Q: How does a nanobody grip a largely helical surface where acidic side chains, an arginine and two tyrosine rings lie close together? The target is a site-specific integrase from Acinetobacter baumannii.

Target sequence: MLDREILLKKWLDEYLLANKSNETIYTLKNSLNLFFEYTNLALEEIEASDIRTFIAYRAQNGVGVSPLKKNISAIRTFFHYLTKEKLI

Starting nanobody: QWQLVESGGGLVQAGGSLRLSCTASGFTISKNALGWYRQTAGNEREWVAAINPNGNALYADSVKGRFTISRDNAKNTVYLQMNSLKPEDTAVYYCAASRKGRPGPEAPWDYWGQGTPVTVSS

Predicted starting complex, target first:
Amino acid sequence: MLDREILLKKWLDEYLLANKSNETIYTLKNSLNLFFEYTNLALEEIEASDIRTFIAYRAQNGVGVSPLKKNISAIRTFFHYLTKEKLI
Amino acid sequence: QWQLVESGGGLVQAGGSLRLSCTASGFTISKNALGWYRQTAGNEREWVAAINPNGNALYADSVKGRFTISRDNAKNTVYLQMNSLKPEDTAVYYCAASRKGRPGPEAPWDYWGQGTPVTVSS
């Protein structure tokens, strides 16, 4: 099982090294923490449908379109990074 | 050896409430997504609600705000509290569980109960 907290930190460190703002890094971190609180699925088992279901859950709890788009973007970017770096 | 058994169905007047229960035996539900479906004669089963292992719930639009799904892992049981019932809620209600922990309509449901009938009279 991959340690999702370690991999999240590794990914966010890439943004720090690229001189991205603290606000950007915080927003990415928050989006992933919300997703990790939602599901205990292993990173290698997560599918696109799991992200859609998470977003549906947040929408039903009153989260608006703009924060949902940020959530989707952050989560997909994290998984793209993991795939690109062969970490999953 | 595994089993899901629904209970709590029956006849109720429109505007009334029922609480359905579904108890698992032969497996523990703690890592499962759990769901409720319903079926009227001549139709496919319709997804109603689901809850993931972490307690996050999702509802079909037709029941949102009226139905509440909950789980009690210690009792190996999932519940559906049905309030403000309408005649169109009349159906056989089925409990389901997914080994992959996915509560959405796209989830593969691995275990099914035999169903409990609910009739809502006008």
């Amino acid at each position: 099982m991959l340690d999702r907290e370690i991999l999240l930190k590794k990914w966010l460190d890439e943004y720090l090294l690229a001189n991205k703002s603290n606000e950007t890094i915080y927003t990415l971190k928050n989006s992933l923490n919300l997703f990790f609180e939602y599901t205990n699925l292993a990173l290698e088992e997560i599918e696109a449908s799991d992200i859609r279901t998470f977003i549906a859950y947040r929408a039903q709890n009153g989260v608006g379109v703009s924060p949902l788009k940020k959530n989707i973007s952050a989560i997909r970017t994290f998984f793209h990074y993991l795939t690109k770096e062969k970490l999953i | 050896q595994w089993q899901l058994v629904e209970s709590g169905g029956g006849l109720v007047q429109a505007g009334g409430s029922l609480r359905l229960s579904c108890t698992a035996s032969g497996f523990t539900i703690s890592k499962n997504a759990l769901g409720w479906y319903r079926q009227t004669a001549g139709n496919e089963r319709e997804w109603v609600a689901a809850i993931n292992p972490n307690g996050n719930a999702l509802y079909a639009d037709s029941v949102k705000g009226r139905f509440t799904i909950s789980r009690d892992n210690a009792k190996n049981t999932v519940y559906l509290q049905m309030n403000s019932l309408k005649p169109e809620d009349t159906a056989v209600y089925y409990c389901a569980a997914s080994r992959k922990g996915r509560p959405g309509p796209e989830a593969p449901w691995d275990y099914w109960g035999q169903g409990t009938p609910v009739t809502v009279s006008s």

A: It has to compensate charged and polar groups for the water they lose, while also fitting against the rings. All structures and binding outcomes here are computational estimates, not measurements. Every swap is in the binder, and numbering runs sequentially along each chain, following no antibody scheme.

Q: Would asparagine 56 to tyrosine, in CDR2, be a step backward?

A: No, a predicted step forward, and this variant becomes the working design. Tyr56 loses the asparagine's hydrogen bond to target Tyr57 but still rests against target Tyr38 and Tyr57, where a ring may fit better. Binder Asn54 trades packing against target Tyr38 for a hydrogen bond to its backbone.

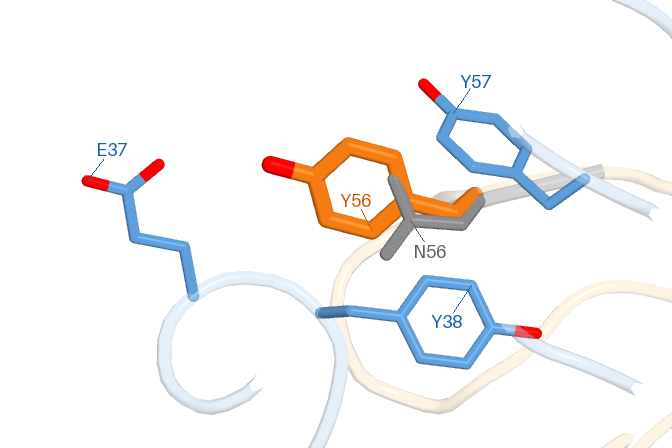
Asparagine 56 to tyrosine, with the old side chain gray, the new one orange, and target Glu37, Tyr38 and Tyr57 blue. Each close-up shows one of several predicted models, with close polar atoms joined by dashes; a bond that most other predictions lack is treated as absent in the text.

Q: Would asparagine 52 to phenylalanine, also in CDR2, help or hurt?

A: Hurt badly, by prediction. Asn52 hydrogen-bonds to the backbone of target Tyr38, which a phenylalanine side chain cannot do. No reliable binding arrangement emerges, so that explanation is an inference.

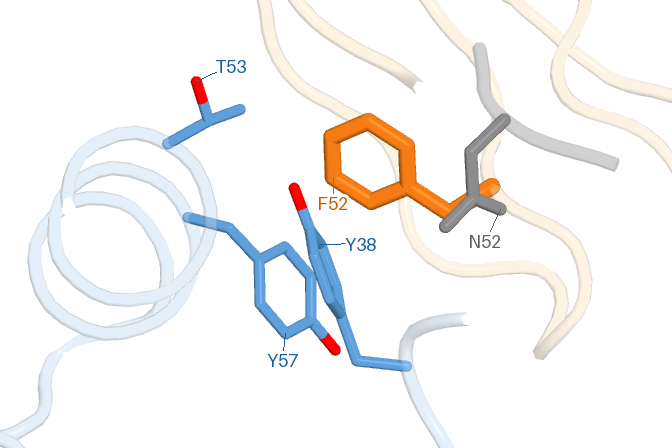
Asparagine 52 to phenylalanine, near target Tyr38, Thr53 and Tyr57.

Q: With tyrosine 56 to proline, is binding tightened or loosened?

A: Greatly loosened in the model, which cannot place the binder confidently. Proline removes the aromatic ring lying against both target tyrosines and may also distort the loop.

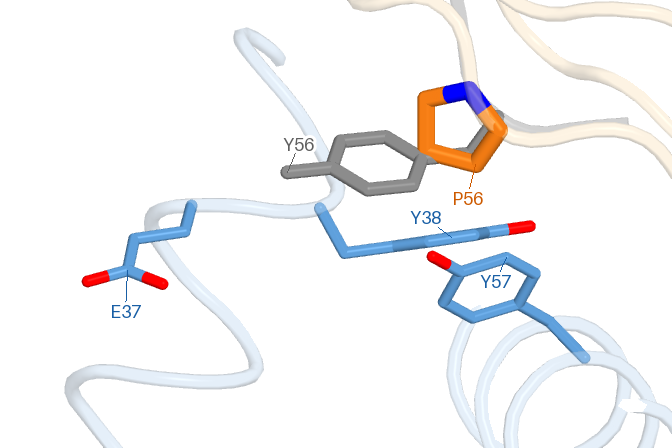
Tyrosine 56 to proline, beside target Glu37, Tyr38 and Tyr57.

Q: After arginine 102 to tyrosine, in CDR3, does the binder attach better?

A: No, it is predicted to attach less well. Arg102 forms salt bridges with target Glu47 and Asp50 and a hydrogen bond to the Glu45 backbone. Tyrosine keeps only the packing against Asp50, so the missing charge probably matters.

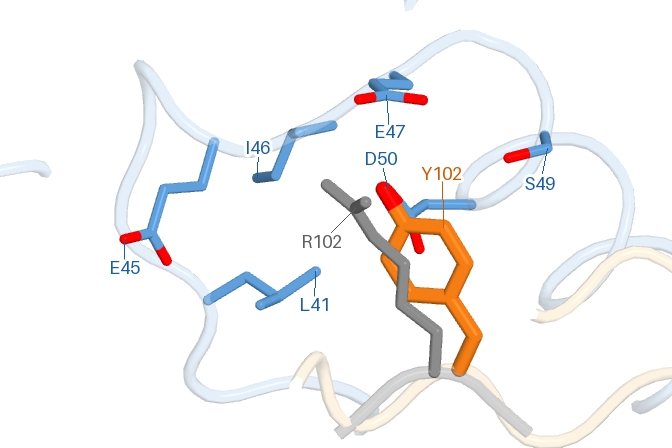
Arginine 102 to tyrosine, near target Glu45, Glu47 and Asp50.

Q: Would asparagine 32 to tyrosine in CDR1, with alanine 57 to leucine in CDR2, be a setback?

A: No, a computed advance, and both join the working design. Before and after, binder position 32 makes no stable contact, and 57 only grazes target Tyr57 and Gln60. Binder Tyr56 gains packing against target Glu37, while binder Leu58 and Arg102 lose some packing. The benefit may be indirect, and neither swap can be credited alone.

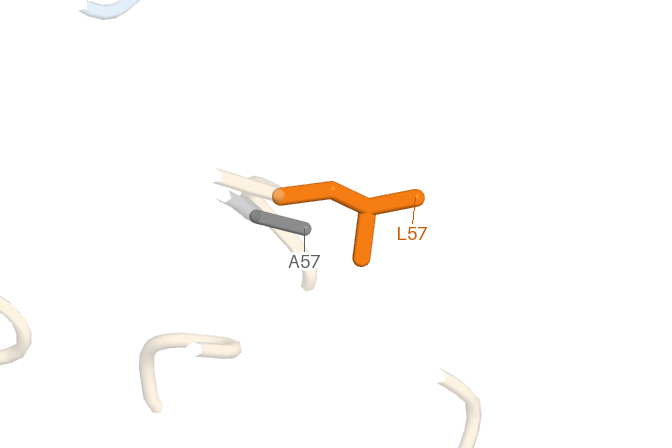
Alanine 57 to leucine, with no target residue close enough to draw.

Q: Does glutamate 106 to threonine, in CDR3, help or hurt?

A: It hurts predicted binding greatly. Glu106 lies against target Ser49 and forms a salt bridge with target Arg52. Threonine, shorter and neutral, merely brushes Ser49, suggesting that the charge pair is important.

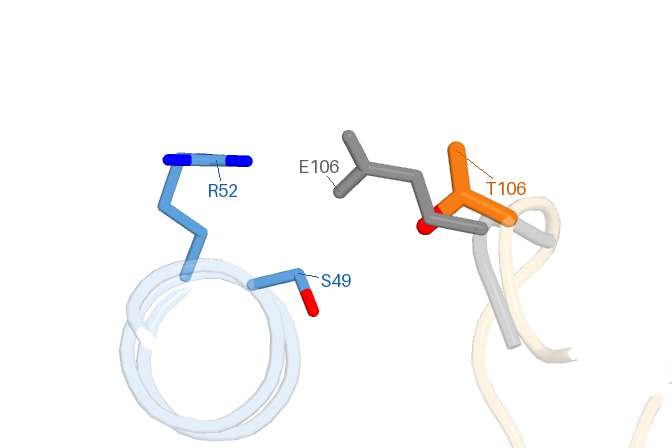
Glutamate 106 to threonine, beside target Ser49 and Arg52.

Q: Does returning tyrosine 56 to asparagine tighten or loosen binding?

A: It loosens it sharply, by the look of the model. The hydrogen bond to target Tyr57 returns, but packing against target Glu37 goes, as does binder Asn54's bond to the target Tyr38 backbone. Broad ring contact seems worth more than the recovered bond.

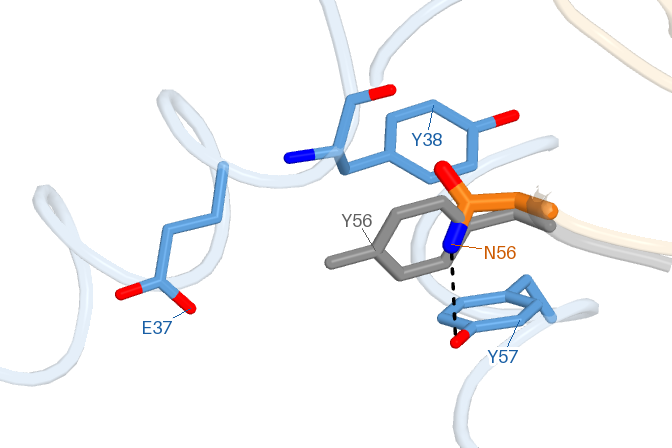
Tyrosine 56 to asparagine, with target Glu37, Tyr38 and Tyr57.

Q: Is attachment better after glycine 104 to lysine plus glutamate 106 to leucine, both in CDR3?

A: No, it is computed to be far poorer, with no dependable placement. Leucine cannot replace the salt bridge to target Arg52, and lysine adds bulk where glycine skims target Thr53. Their effects cannot be separated.

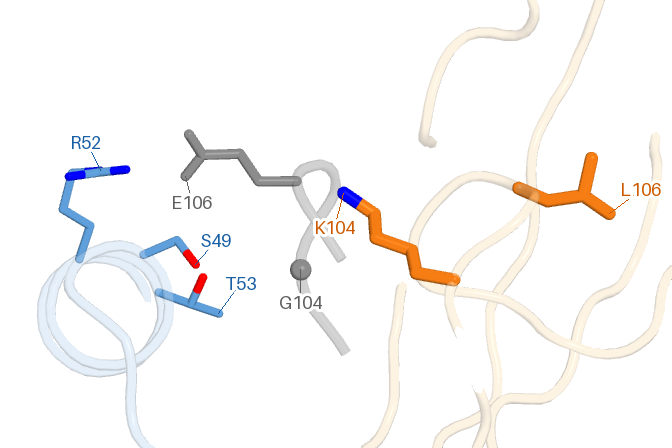
Glycine 104 to lysine and glutamate 106 to leucine, overlaid on the earlier design's pose near target Ser49, Arg52 and Thr53.

Q: Would serine 98 to asparagine, in CDR3, be a step backward?

A: No, a step forward in predicted binding, and the working design takes it on. Neither residue touches the target steadily, so the contacts do not explain the gain.

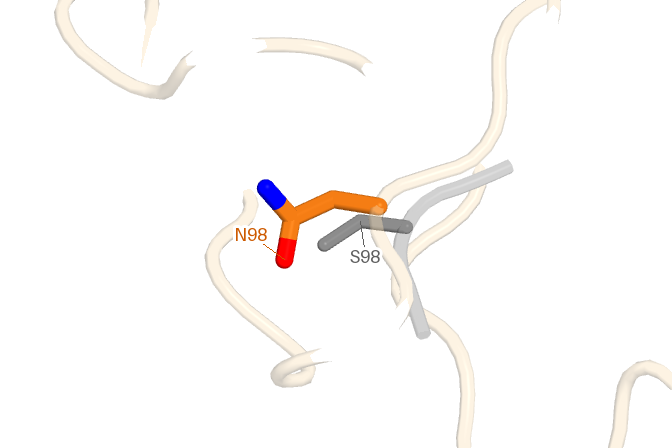
Serine 98 to asparagine, with no target residue near enough to show.

Q: Would arginine 102 to glutamate, with proline 103 to phenylalanine, help or hurt?

A: Hurt severely, the prediction says. Glu102 hydrogen-bonds to target Ser49 but brings negative charge near target Glu47 and Asp50. Phe103 keeps proline's contact with target Thr53 and adds Tyr38, while binder Lys100 loses its salt bridge to target Glu45. Repulsion is a plausible cause, though this variant does not isolate it.

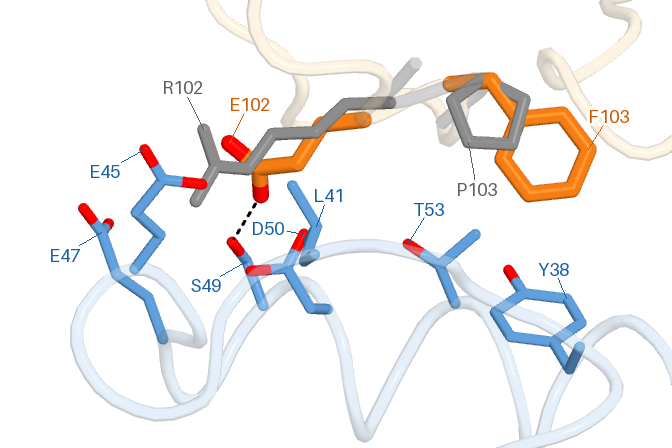
Arginine 102 to glutamate and proline 103 to phenylalanine, near target Tyr38, Glu47, Asp50 and Thr53.

Q: With tyrosine 56 to proline and proline 103 to tryptophan, is the grip tighter or looser?

A: Much looser, as modelled. Trp103 hydrogen-bonds to target Tyr38 and extends the packing from Thr53 to both target tyrosines. Pro56, however, keeps only target Tyr57, losing Glu37 and Tyr38. Tryptophan apparently cannot rescue a swap already unfavorable alone.

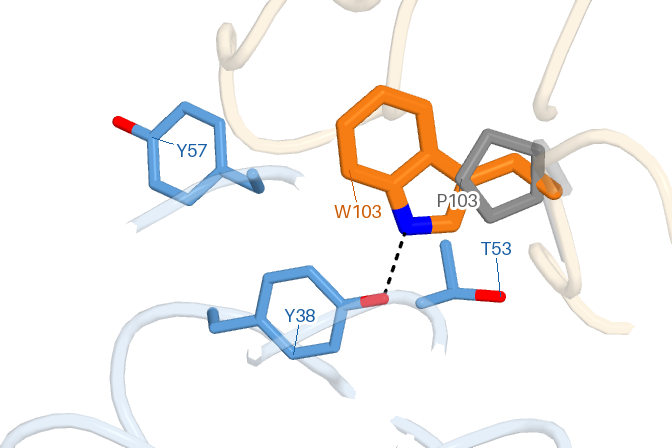
Proline 103 to tryptophan, beside target Tyr38, Thr53 and Tyr57.

Q: After tyrosine 59 to aspartate, in CDR2, and arginine 102 to asparagine, does the binder attach better?

A: No, far less well by prediction. Asp59 keeps the backbone hydrogen bond to target Gln60 and adds another, though binder Lys64 loses its contact there. Asn102 hydrogen-bonds to target Asp50 and Thr53, and binder Lys100 switches its salt bridge from target Glu45 to Glu47. These may be poor substitutes for arginine's salt bridges, but either swap could contribute.

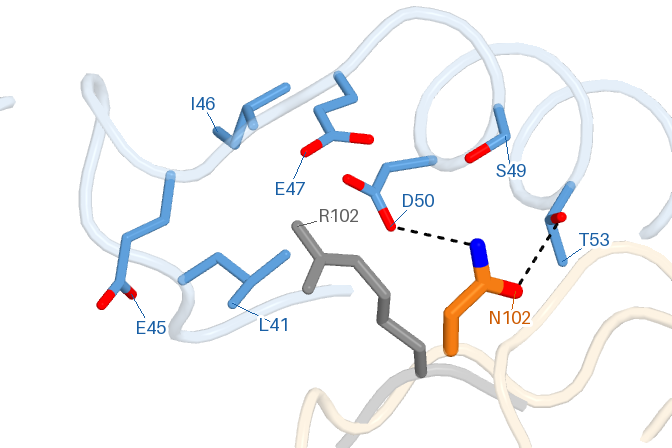
Arginine 102 to asparagine, near target Glu45, Glu47, Asp50 and Thr53.

Q: Would tyrosine 56 to isoleucine set the binder back?

A: Yes, predicted binding worsens. Isoleucine touches both target tyrosines but misses Glu37, and binder Pro103 loses contact with target Thr53. Being hydrophobic seems insufficient here.

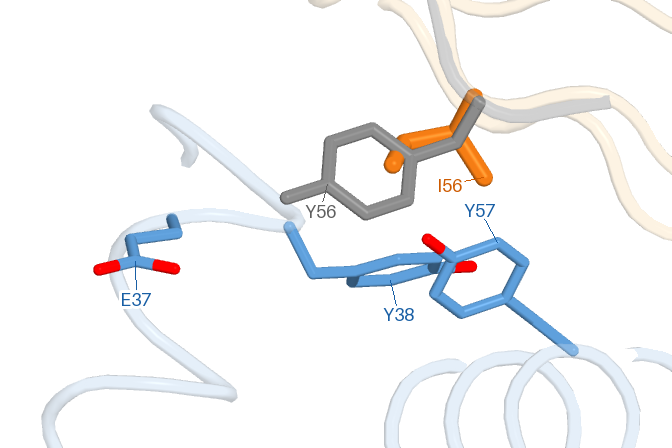
Tyrosine 56 to isoleucine, alongside target Glu37, Tyr38 and Tyr57.

Q: Does lysine 100 to isoleucine, in CDR3, help or hurt?

A: It hurts heavily in the model. The salt bridge to target Glu45 gives way to a glancing touch on target Leu41, and binder Pro103 again loses its packing. This acidic stretch appears to favor a positive partner.

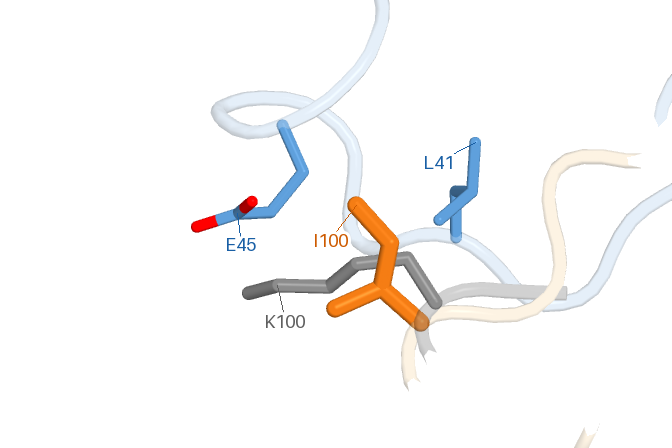
Lysine 100 to isoleucine, near target Leu41 and Glu45.

Q: With arginine 102 to isoleucine, is binding tightened or loosened?

A: Greatly loosened, by prediction, with no trustworthy complex to inspect. Arginine lies against target Leu41 while pairing with Glu47 and Asp50, a double role presumably beyond a short hydrocarbon side chain.

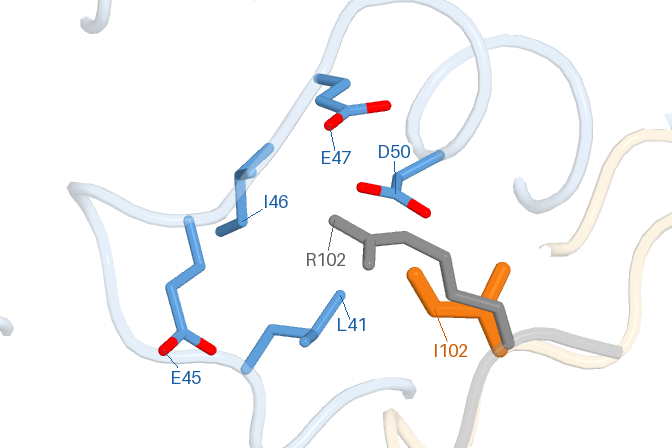
Arginine 102 to isoleucine, overlaid on the earlier design's pose near target Leu41, Glu45, Glu47 and Asp50.

Q: Does leucine 58 to phenylalanine, in CDR2, make the binder attach better?

A: No, it is expected to attach less well. The ring keeps leucine's contacts with target Thr53 and Tyr57 and adds Tyr38, but binder Glu106 loses its packing against target Ser49. The extra bulk may shift the fit.

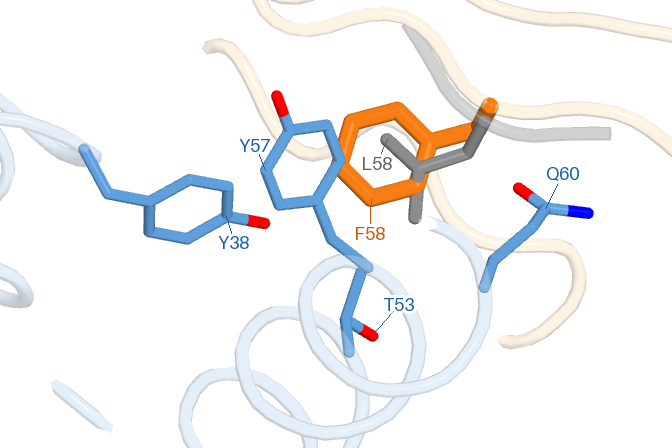
Leucine 58 to phenylalanine, with target Tyr38, Thr53, Tyr57 and Gln60.

Q: Would asparagine 52 to aspartate, with tyrosine 56 to glutamine, be a step backward?

A: Yes, a large one in the prediction, which finds no convincing placement. Aspartate lacks the amide that can donate a hydrogen bond to the target Tyr38 backbone, and glutamine lacks a ring to lay against the target tyrosines. Either loss could be responsible.

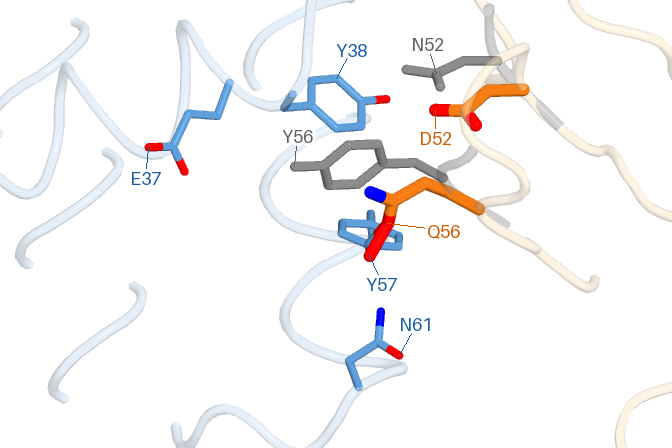
Tyrosine 56 to glutamine and asparagine 52 to aspartate, near target Glu37, Tyr38, Tyr57 and Asn61.

Q: Would tyrosine 56 to leucine help or hurt?

A: Hurt greatly, as computed. Like isoleucine, leucine touches both target tyrosines and misses Glu37. The contacts do not explain why its setback is larger.

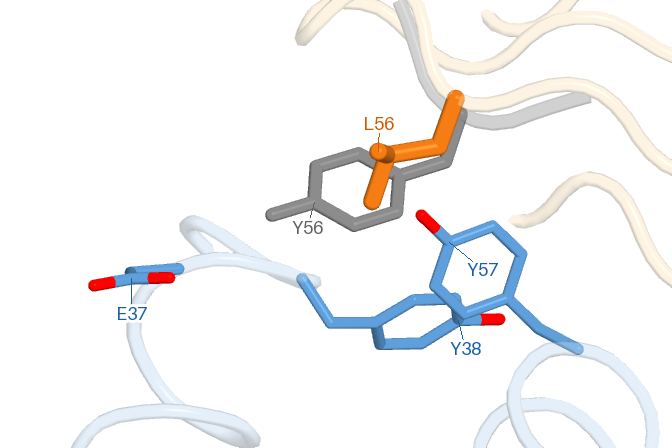
Tyrosine 56 to leucine, beside target Glu37, Tyr38 and Tyr57.

Q: Which design comes out best overall?

A: The working design carrying Tyr32, Tyr56, Leu57 and Asn98. It is predicted to bind far better than the start, with a confidently modelled interface.

Its sequence: QWQLVESGGGLVQAGGSLRLSCTASGFTISKYALGWYRQTAGNEREWVAAINPNGYLLYADSVKGRFTISRDNAKNTVYLQMNSLKPEDTAVYYCAANRKGRPGPEAPWDYWGQGTPVTVSS

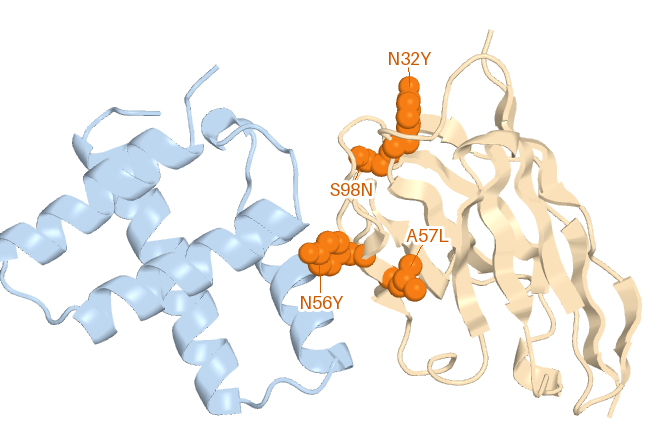
The whole final complex, with the target pale blue, the binder pale orange, and side chains that differ from the start as orange spheres.

Q: What does this target want from a binder?

A: In CDR3, the predictions favor complementary charges: Lys100 for target Glu45, Arg102 for target Glu47 and Asp50, and Glu106 for target Arg52. In CDR2, they favor a broad tyrosine ring at 56 across target Glu37, Tyr38 and Tyr57, a small amide at 52 for the target backbone, and leucine over phenylalanine at 58.

Binder Asn54 adds hydrogen bonds, Pro103 meets target Thr53, and binder Tyr59 and Lys64 meet target Gln60, though no variant tests these alone. Positions with little direct contact can matter too.

The predictions argue against neutralizing or reversing those CDR3 charges, putting a bulky ring at 52, or replacing Tyr56 with proline, an aliphatic side chain or a small amide, even when the variant picks up new contacts.